Designing a minibinder against NEURL4

The target is a segment of human Neuralized-like protein 4 (NEURL4). Its binding site combines loops bearing aromatic residues, a small helical patch and strands carrying positive charges. All structures and binding effects described here are computed, not experimentally observed.

Target sequence: TLEFLENHGKNILLSNGNRTATRVASYNQGIVVINQPLVPQLLVQVRIDFLNRQWTSSLVLGVITCAPERLNFPASACALKRAAWLLRGRGVFHNGLKICEKFGPNLDTCPEGTILGLRLDSSGGLHLHVNGVDQGVAVPDVPQPCHALVDLYGQCEQVTIVNP

Starting binder sequence: SKEDLAKKLIELYKKALELVEKGASEEEIRKLLEEVVKIAEELGDEYLIDFAKLALEEFERGDLDDLRYYIKYALEYAEELLE

Predicted complex (target, then binder):
Amino acid sequence: TLEFLENHGKNILLSNGNRTATRVASYNQGIVVINQPLVPQLLVQVRIDFLNRQWTSSLVLGVITCAPERLNFPASACALKRAAWLLRGRGVFHNGLKICEKFGPNLDTCPEGTILGLRLDSSGGLHLHVNGVDQGVAVPDVPQPCHALVDLYGQCEQVTIVNP
Amino acid sequence: SKEDLAKKLIELYKKALELVEKGASEEEIRKLLEEVVKIAEELGDEYLIDFAKLALEEFERGDLDDLRYYIKYALEYAEELLE
Repeated sequence: TLEFLENHGKNILLSNGNRTATRVASYNQGIVVINQPLVPQLLVQVRIDFLNRQWTSSLVLGVITCAPERLNFPASACALKRAAWLLRGRGVFHNGLKICEKFGPNLDTCPEGTILGLRLDSSGGLHLHVNGVDQGVAVPDVPQPCHALVDLYGQCEQVTIVNP
Repeated sequence: SKEDLAKKLIELYKKALELVEKGASEEEIRKLLEEVVKIAEELGDEYLIDFAKLALEEFERGDLDDLRYYIKYALEYAEELLE
């Protein structure tokens, strides 16, 4: 069963059998990781449950390739360096560099109820799904094993893992 | 204006990179980075604040490679905001 890992950002409270993550303070310290590595037949989906429009930026999605159980999470996903590929706003980022200017929708404008999904294809390509629709390959060859990551950043205060 | 503050922040980051390359004094560099934090907090943008604090932290730790990393990341973000 997919759950958020017990190792998470300091401002996260897990509930609903560790399938719901809530950021209970500030705008950051909200990194959560899915407890199973991505494999080609696994679609990890989260629903945006609650947004606080006080902030202008929103959640970050991505993958990490280092062992998540031992990771000391930084305040925000932007501080993850070589071990992460991140979808932020409209861009895709790795090692502090924007590797794609525009991919998929602008995550900063996704409303409550949006379902966002990540999966690997058979070639190791990372796909983004939005409300069930495959947006194509965001990252062509992600090292494995990797785990899906959500940073409940800025506006995003709650997400829930949902089944496909 | 918020636009003026963002331009000042960019200017200070660029100067900090120059000073690091030239081996300027720690005090001079620290002063610029502290001013960047203040401007970022005044602007109220989450990413500007995070990048500014991370840059100052890496400088205090003596990690100039990570300092350059966060400054460059911050510059790219700030320039996008002005577009």

The 83-residue binder docks through helices 3 and 4. On helix 3, Glu46, Tyr47 and Asp50 gather around target Tyr153. On helix 4, Asp66 and Glu80 form salt bridges with target Lys81 and Lys98, respectively. Each step is compared with the parent sequence, the best design up to that point.

1. Does the Glu46Leu, Tyr77Trp variant show enhanced affinity over the parent sequence? Result: No, predicted affinity is comparable, and neither swap is kept. Leu46 lies against target Tyr27, Trp55 and Tyr153 as glutamate does, but lacks its side-chain hydrogen bonds to the target backbone at Thr56 and Ser57. On helix 4, either ring at position 77 only grazes target Arg88.

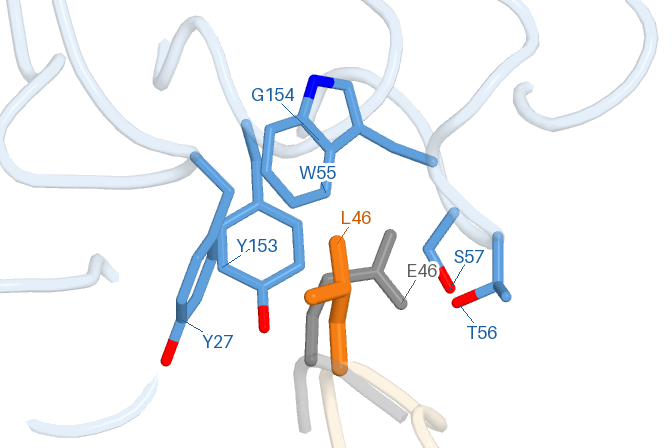
Glu46Leu near target Tyr27, Trp55 and Tyr153, with the old side chain gray, the new one orange and target residues blue. Dashes in these pictures mark polar contacts in a single prediction; the discussion ignores those that don't recur across predictions.

2. Would Phe51Leu be expected to raise or lower binding? Result: Lower it, probably, so Phe51 stays. Both side chains reach from helix 3 to target Cys78. An aromatic ring may cover this spot better, though the contacts show no clear cause.

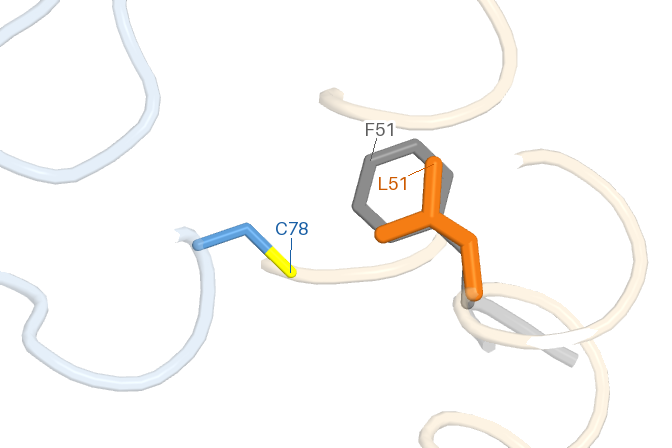
Phe51Leu beside target Cys78.

3. Could Glu46Leu, Tyr73Leu and Glu76Met together boost binding? Result: Yes, stronger binding is predicted, and all three enter the parent sequence. Leu46 sits among the target's aromatic loop residues. On helix 4, Leu73 keeps the tyrosine's contact with target Gly96 but loses Cys78 and Phe93, while Met76 reaches that Phe93, replacing a glutamate that hardly meets the target. Removing charge from these surfaces may help, but no single swap can be credited.

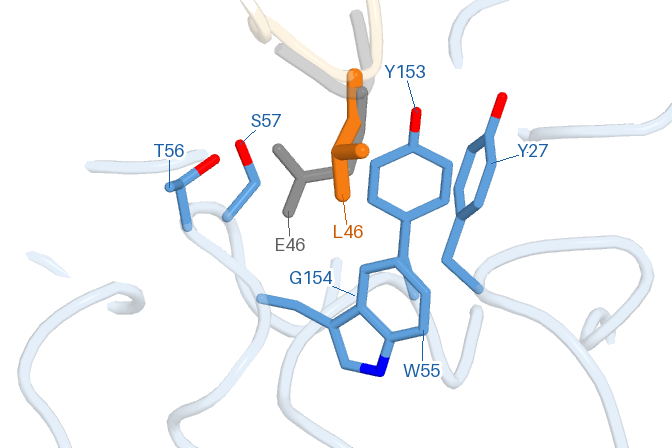
Glu46Leu among target Tyr27, Trp55 and Tyr153.

4. Does Leu46Met confer improved recognition of the target? Result: No, modelled recognition worsens, and Leu46 remains. Methionine keeps the three aromatic partners and also reaches target Ser57 and Gly154. Wider contact need not help: the longer, more flexible chain may cost more to hold in place.

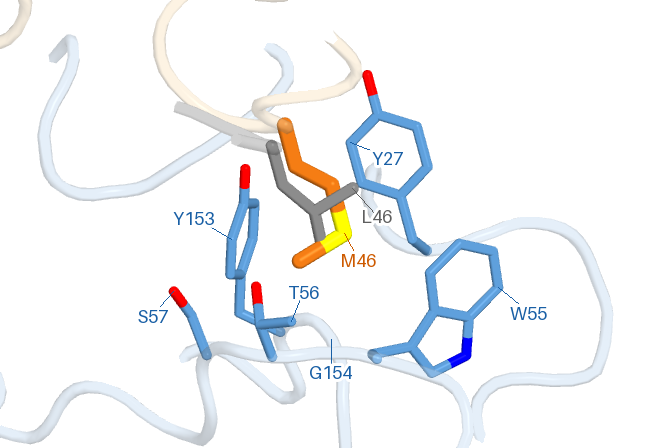
Leu46Met with target Tyr27, Trp55, Ser57, Tyr153 and Gly154.

5. Does the Leu46Glu, Glu80Leu variant show enhanced affinity? Result: No, predicted affinity is greatly diminished, and the pair is dropped. Glu46 hydrogen-bonds to target Thr56 but returns a charge to the aromatic cluster. On helix 4, Leu80 cannot form the glutamate's salt bridges with target Arg88 and Lys98. Either change could contribute to the loss.

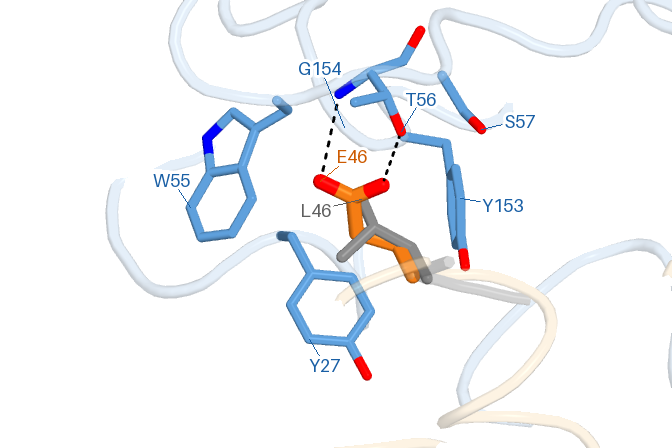
Leu46Glu with target Tyr27, Trp55, Thr56 and Tyr153.

6. Relative to the parent sequence, would Leu46Glu, Phe51Tyr and Met76Glu be expected to raise or lower binding? Result: Probably lower it, so none is kept. Tyr51 trades contact with target Ala79 for a hydrogen bond to target Arg88, and Glu46 bonds to target Thr56 and Ser57. Glu76, however, gives up the methionine's contact with target Phe93. The added charges may cost more than the new bonds repay.

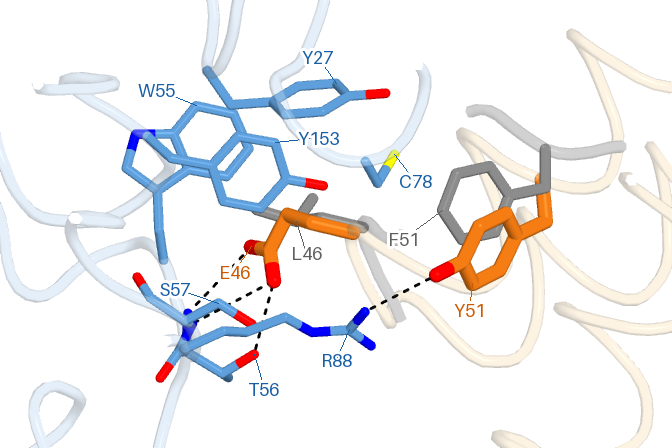
Leu46Glu and Phe51Tyr with target Trp55, Thr56, Cys78, Arg88 and Tyr153.

7. Could Tyr47Phe with Glu83Lys tighten the binder's hold? Result: No, computed binding falls sharply, and the parent sequence stands. Phe47 retains the tyrosine's contacts with target Cys78, Arg88 and Tyr153, and the binder's terminal residue 83 has no stable partner in either form. Nearby, binder Tyr77 loses its hydrogen bond to target Arg88. The missing hydroxyl is a plausible cause, but the contacts do not explain so large a drop.

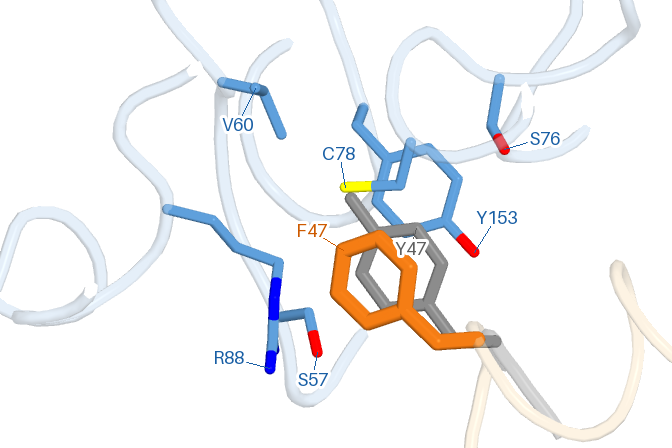
Tyr47Phe with target Ser57, Cys78, Arg88 and Tyr153.

8. Does Glu83Asn improve recognition? Result: No; predicted recognition is essentially unaffected, and the swap is set aside. Neither side chain makes lasting contact with the target, which suggests a tolerant position.

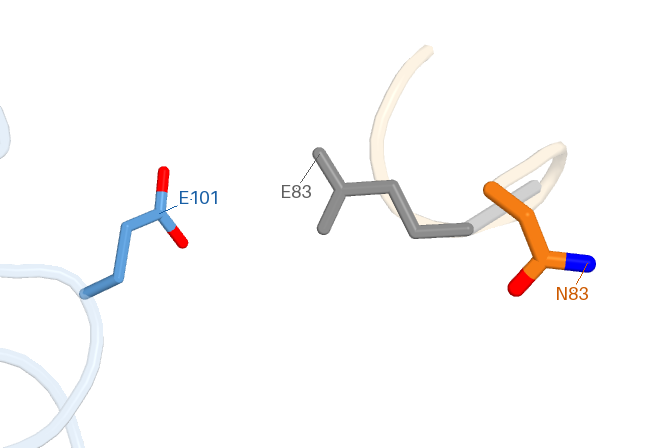
Glu83Asn with target Glu101.

9. Does the Phe51Tyr, Tyr77Trp variant show enhanced affinity? Result: Yes, predicted affinity is enhanced, and both swaps carry forward. Tyr51 stays against target Cys78, leaves target Ala79 and gains a hydrogen bond to target Arg88. Trp77 gives up the tyrosine's bond to that arginine and only brushes it. The new hydroxyl may be a better-placed partner for the arginine, but neither swap is tested alone, and each appears earlier in a combination that brings no gain.

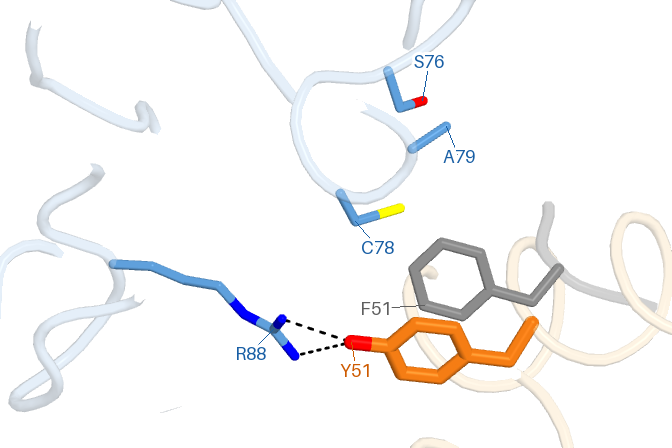
Phe51Tyr with target Ser76, Cys78, Ala79 and Arg88.

10. Would Lys53Gln with Met76Leu be expected to raise or lower binding? Result: Neither; it would likely leave binding about the same, so the parent sequence is retained. Binder Lys53, on helix 3, has no steady target partner, and by now neither does Met76. Their replacements merely skim target Tyr27 and Leu97, respectively.

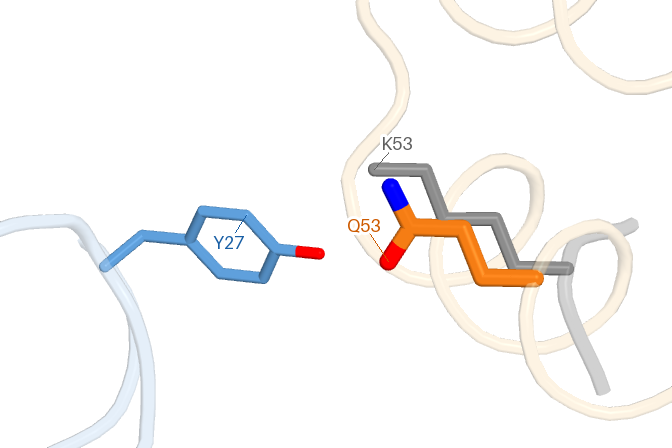
Lys53Gln near target Tyr27.

11. Could Glu42Lys boost binding? Result: No, a slight reduction is predicted, and Glu42 stays. This helix 2 position does not engage the target with either charge. Some contacts fade elsewhere, including binder Leu54 against target Ala79, so any effect is presumably indirect.

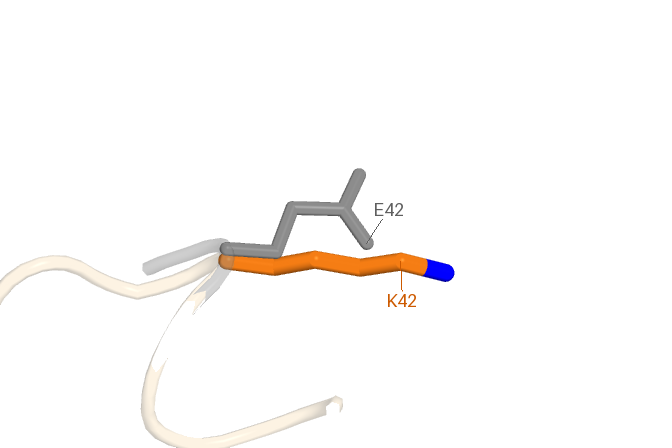
Glu42Lys, with no target residue close enough to be drawn.

12. Do Leu54Ile, Met76Gln and Trp77Tyr confer improved recognition? Result: No; modelled recognition is about the same, and none is adopted. On helix 3, Ile54 meets target Ala79 more loosely than leucine does. Gln76 and Tyr77 make only glancing contact with target Leu97 and Arg88, consistent with forgiving positions at the rim of the interface.

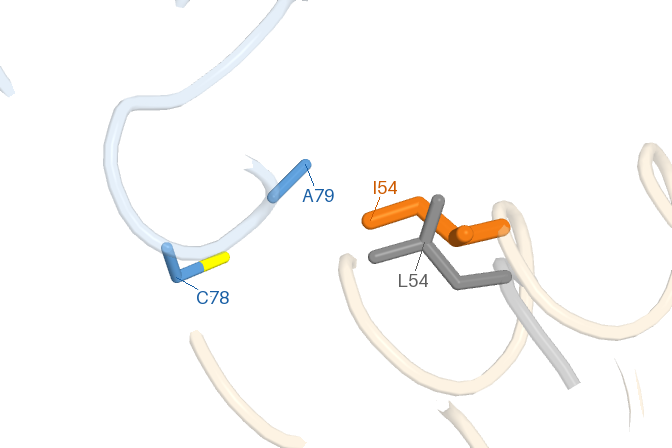
Leu54Ile near target Cys78 and Ala79.

13. Does the Met76Leu, Glu83Lys variant show enhanced affinity? Result: Yes, computed affinity is enhanced, and both swaps join the parent sequence. Unlike methionine, Leu76 lightly touches target Leu97, and binder Leu73 now settles against that residue too. Position 83 still lacks a steady partner. The same leucine contacts arise in step 10 without benefit, so they do not explain the gain alone. A longer-range charge effect from Lys83 is possible but unproven.

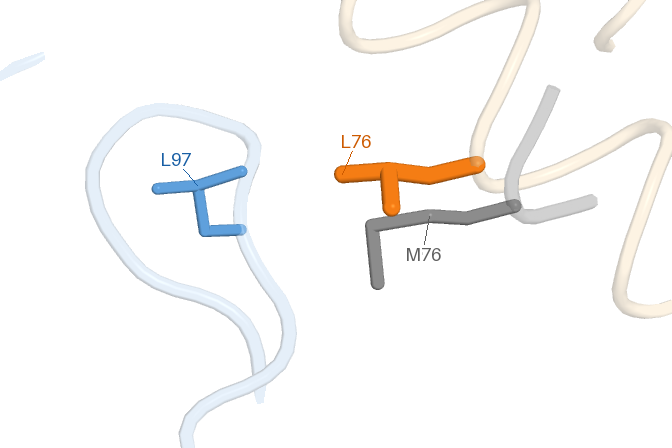
Met76Leu near target Leu97.

14. Would Leu46Trp with Tyr47Met be expected to raise or lower binding? Result: Lower it, most likely by a wide margin, and both are rejected. In the parent sequence, Leu46 nestles among the target's aromatic residues, while Tyr47 rests against target Ser57, Cys78 and Tyr153 and hydrogen-bonds to target Arg88. The variant cannot be placed reliably on the target, so its contacts are unknown. Crowding by tryptophan and loss of the tyrosine are both plausible causes.

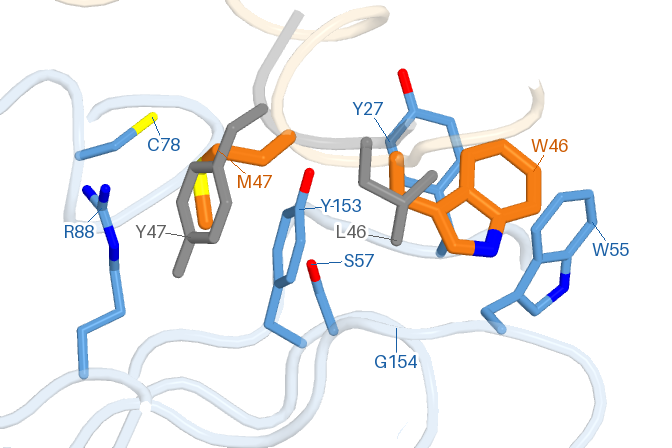
Leu46Trp and Tyr47Met with target Tyr27, Trp55, Cys78, Arg88 and Tyr153.

The best design comes from step 13 and is predicted to bind far better than the start. It differs from the start by Glu46Leu, Phe51Tyr, Tyr73Leu, Glu76Leu, Tyr77Trp and Glu83Lys.

Final binder sequence: SKEDLAKKLIELYKKALELVEKGASEEEIRKLLEEVVKIAEELGDLYLIDYAKLALEEFERGDLDDLRYYIKLALLWAEELLK

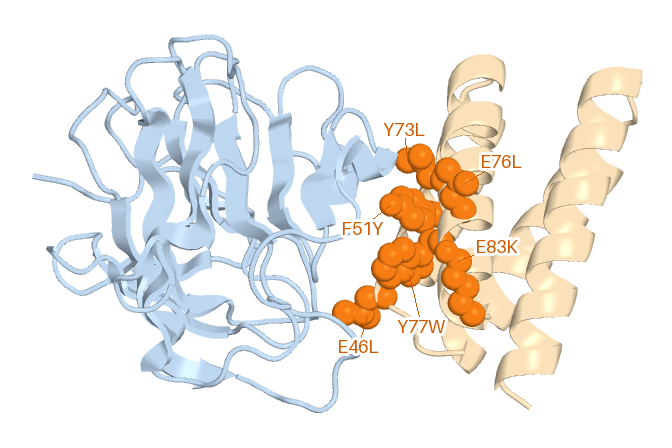
The final complex, with the target pale blue, the binder pale orange and side chains that differ from the start as orange spheres.

For this target, the predictions favor an interface centered on binder helix 3. Position 46 suits a medium-sized, branched nonpolar side chain, leucine, against target Tyr27, Trp55 and Tyr153. Tyrosines at 47 and 51 cover target Cys78 and hydrogen-bond to target Arg88. Binder Asp50, never varied, bonds to target Tyr27, Ser76 and Tyr153, while Leu54 meets target Ala79.

On helix 4, the favored design keeps acidic residues at 66 and 80 opposite target Lys81 and Lys98, Tyr69 against target Lys81, and leucines at 73 and 76 near target Leu97. The predictions disfavor methionine at binder position 46, probably leucine at 51 and, slightly, lysine at 42. The largest predicted losses come from paired swaps that replace binder Tyr47 or remove the salt bridges of Glu80, two of which also put glutamate or tryptophan at 46, so these changes are best avoided even though their separate costs are unknown.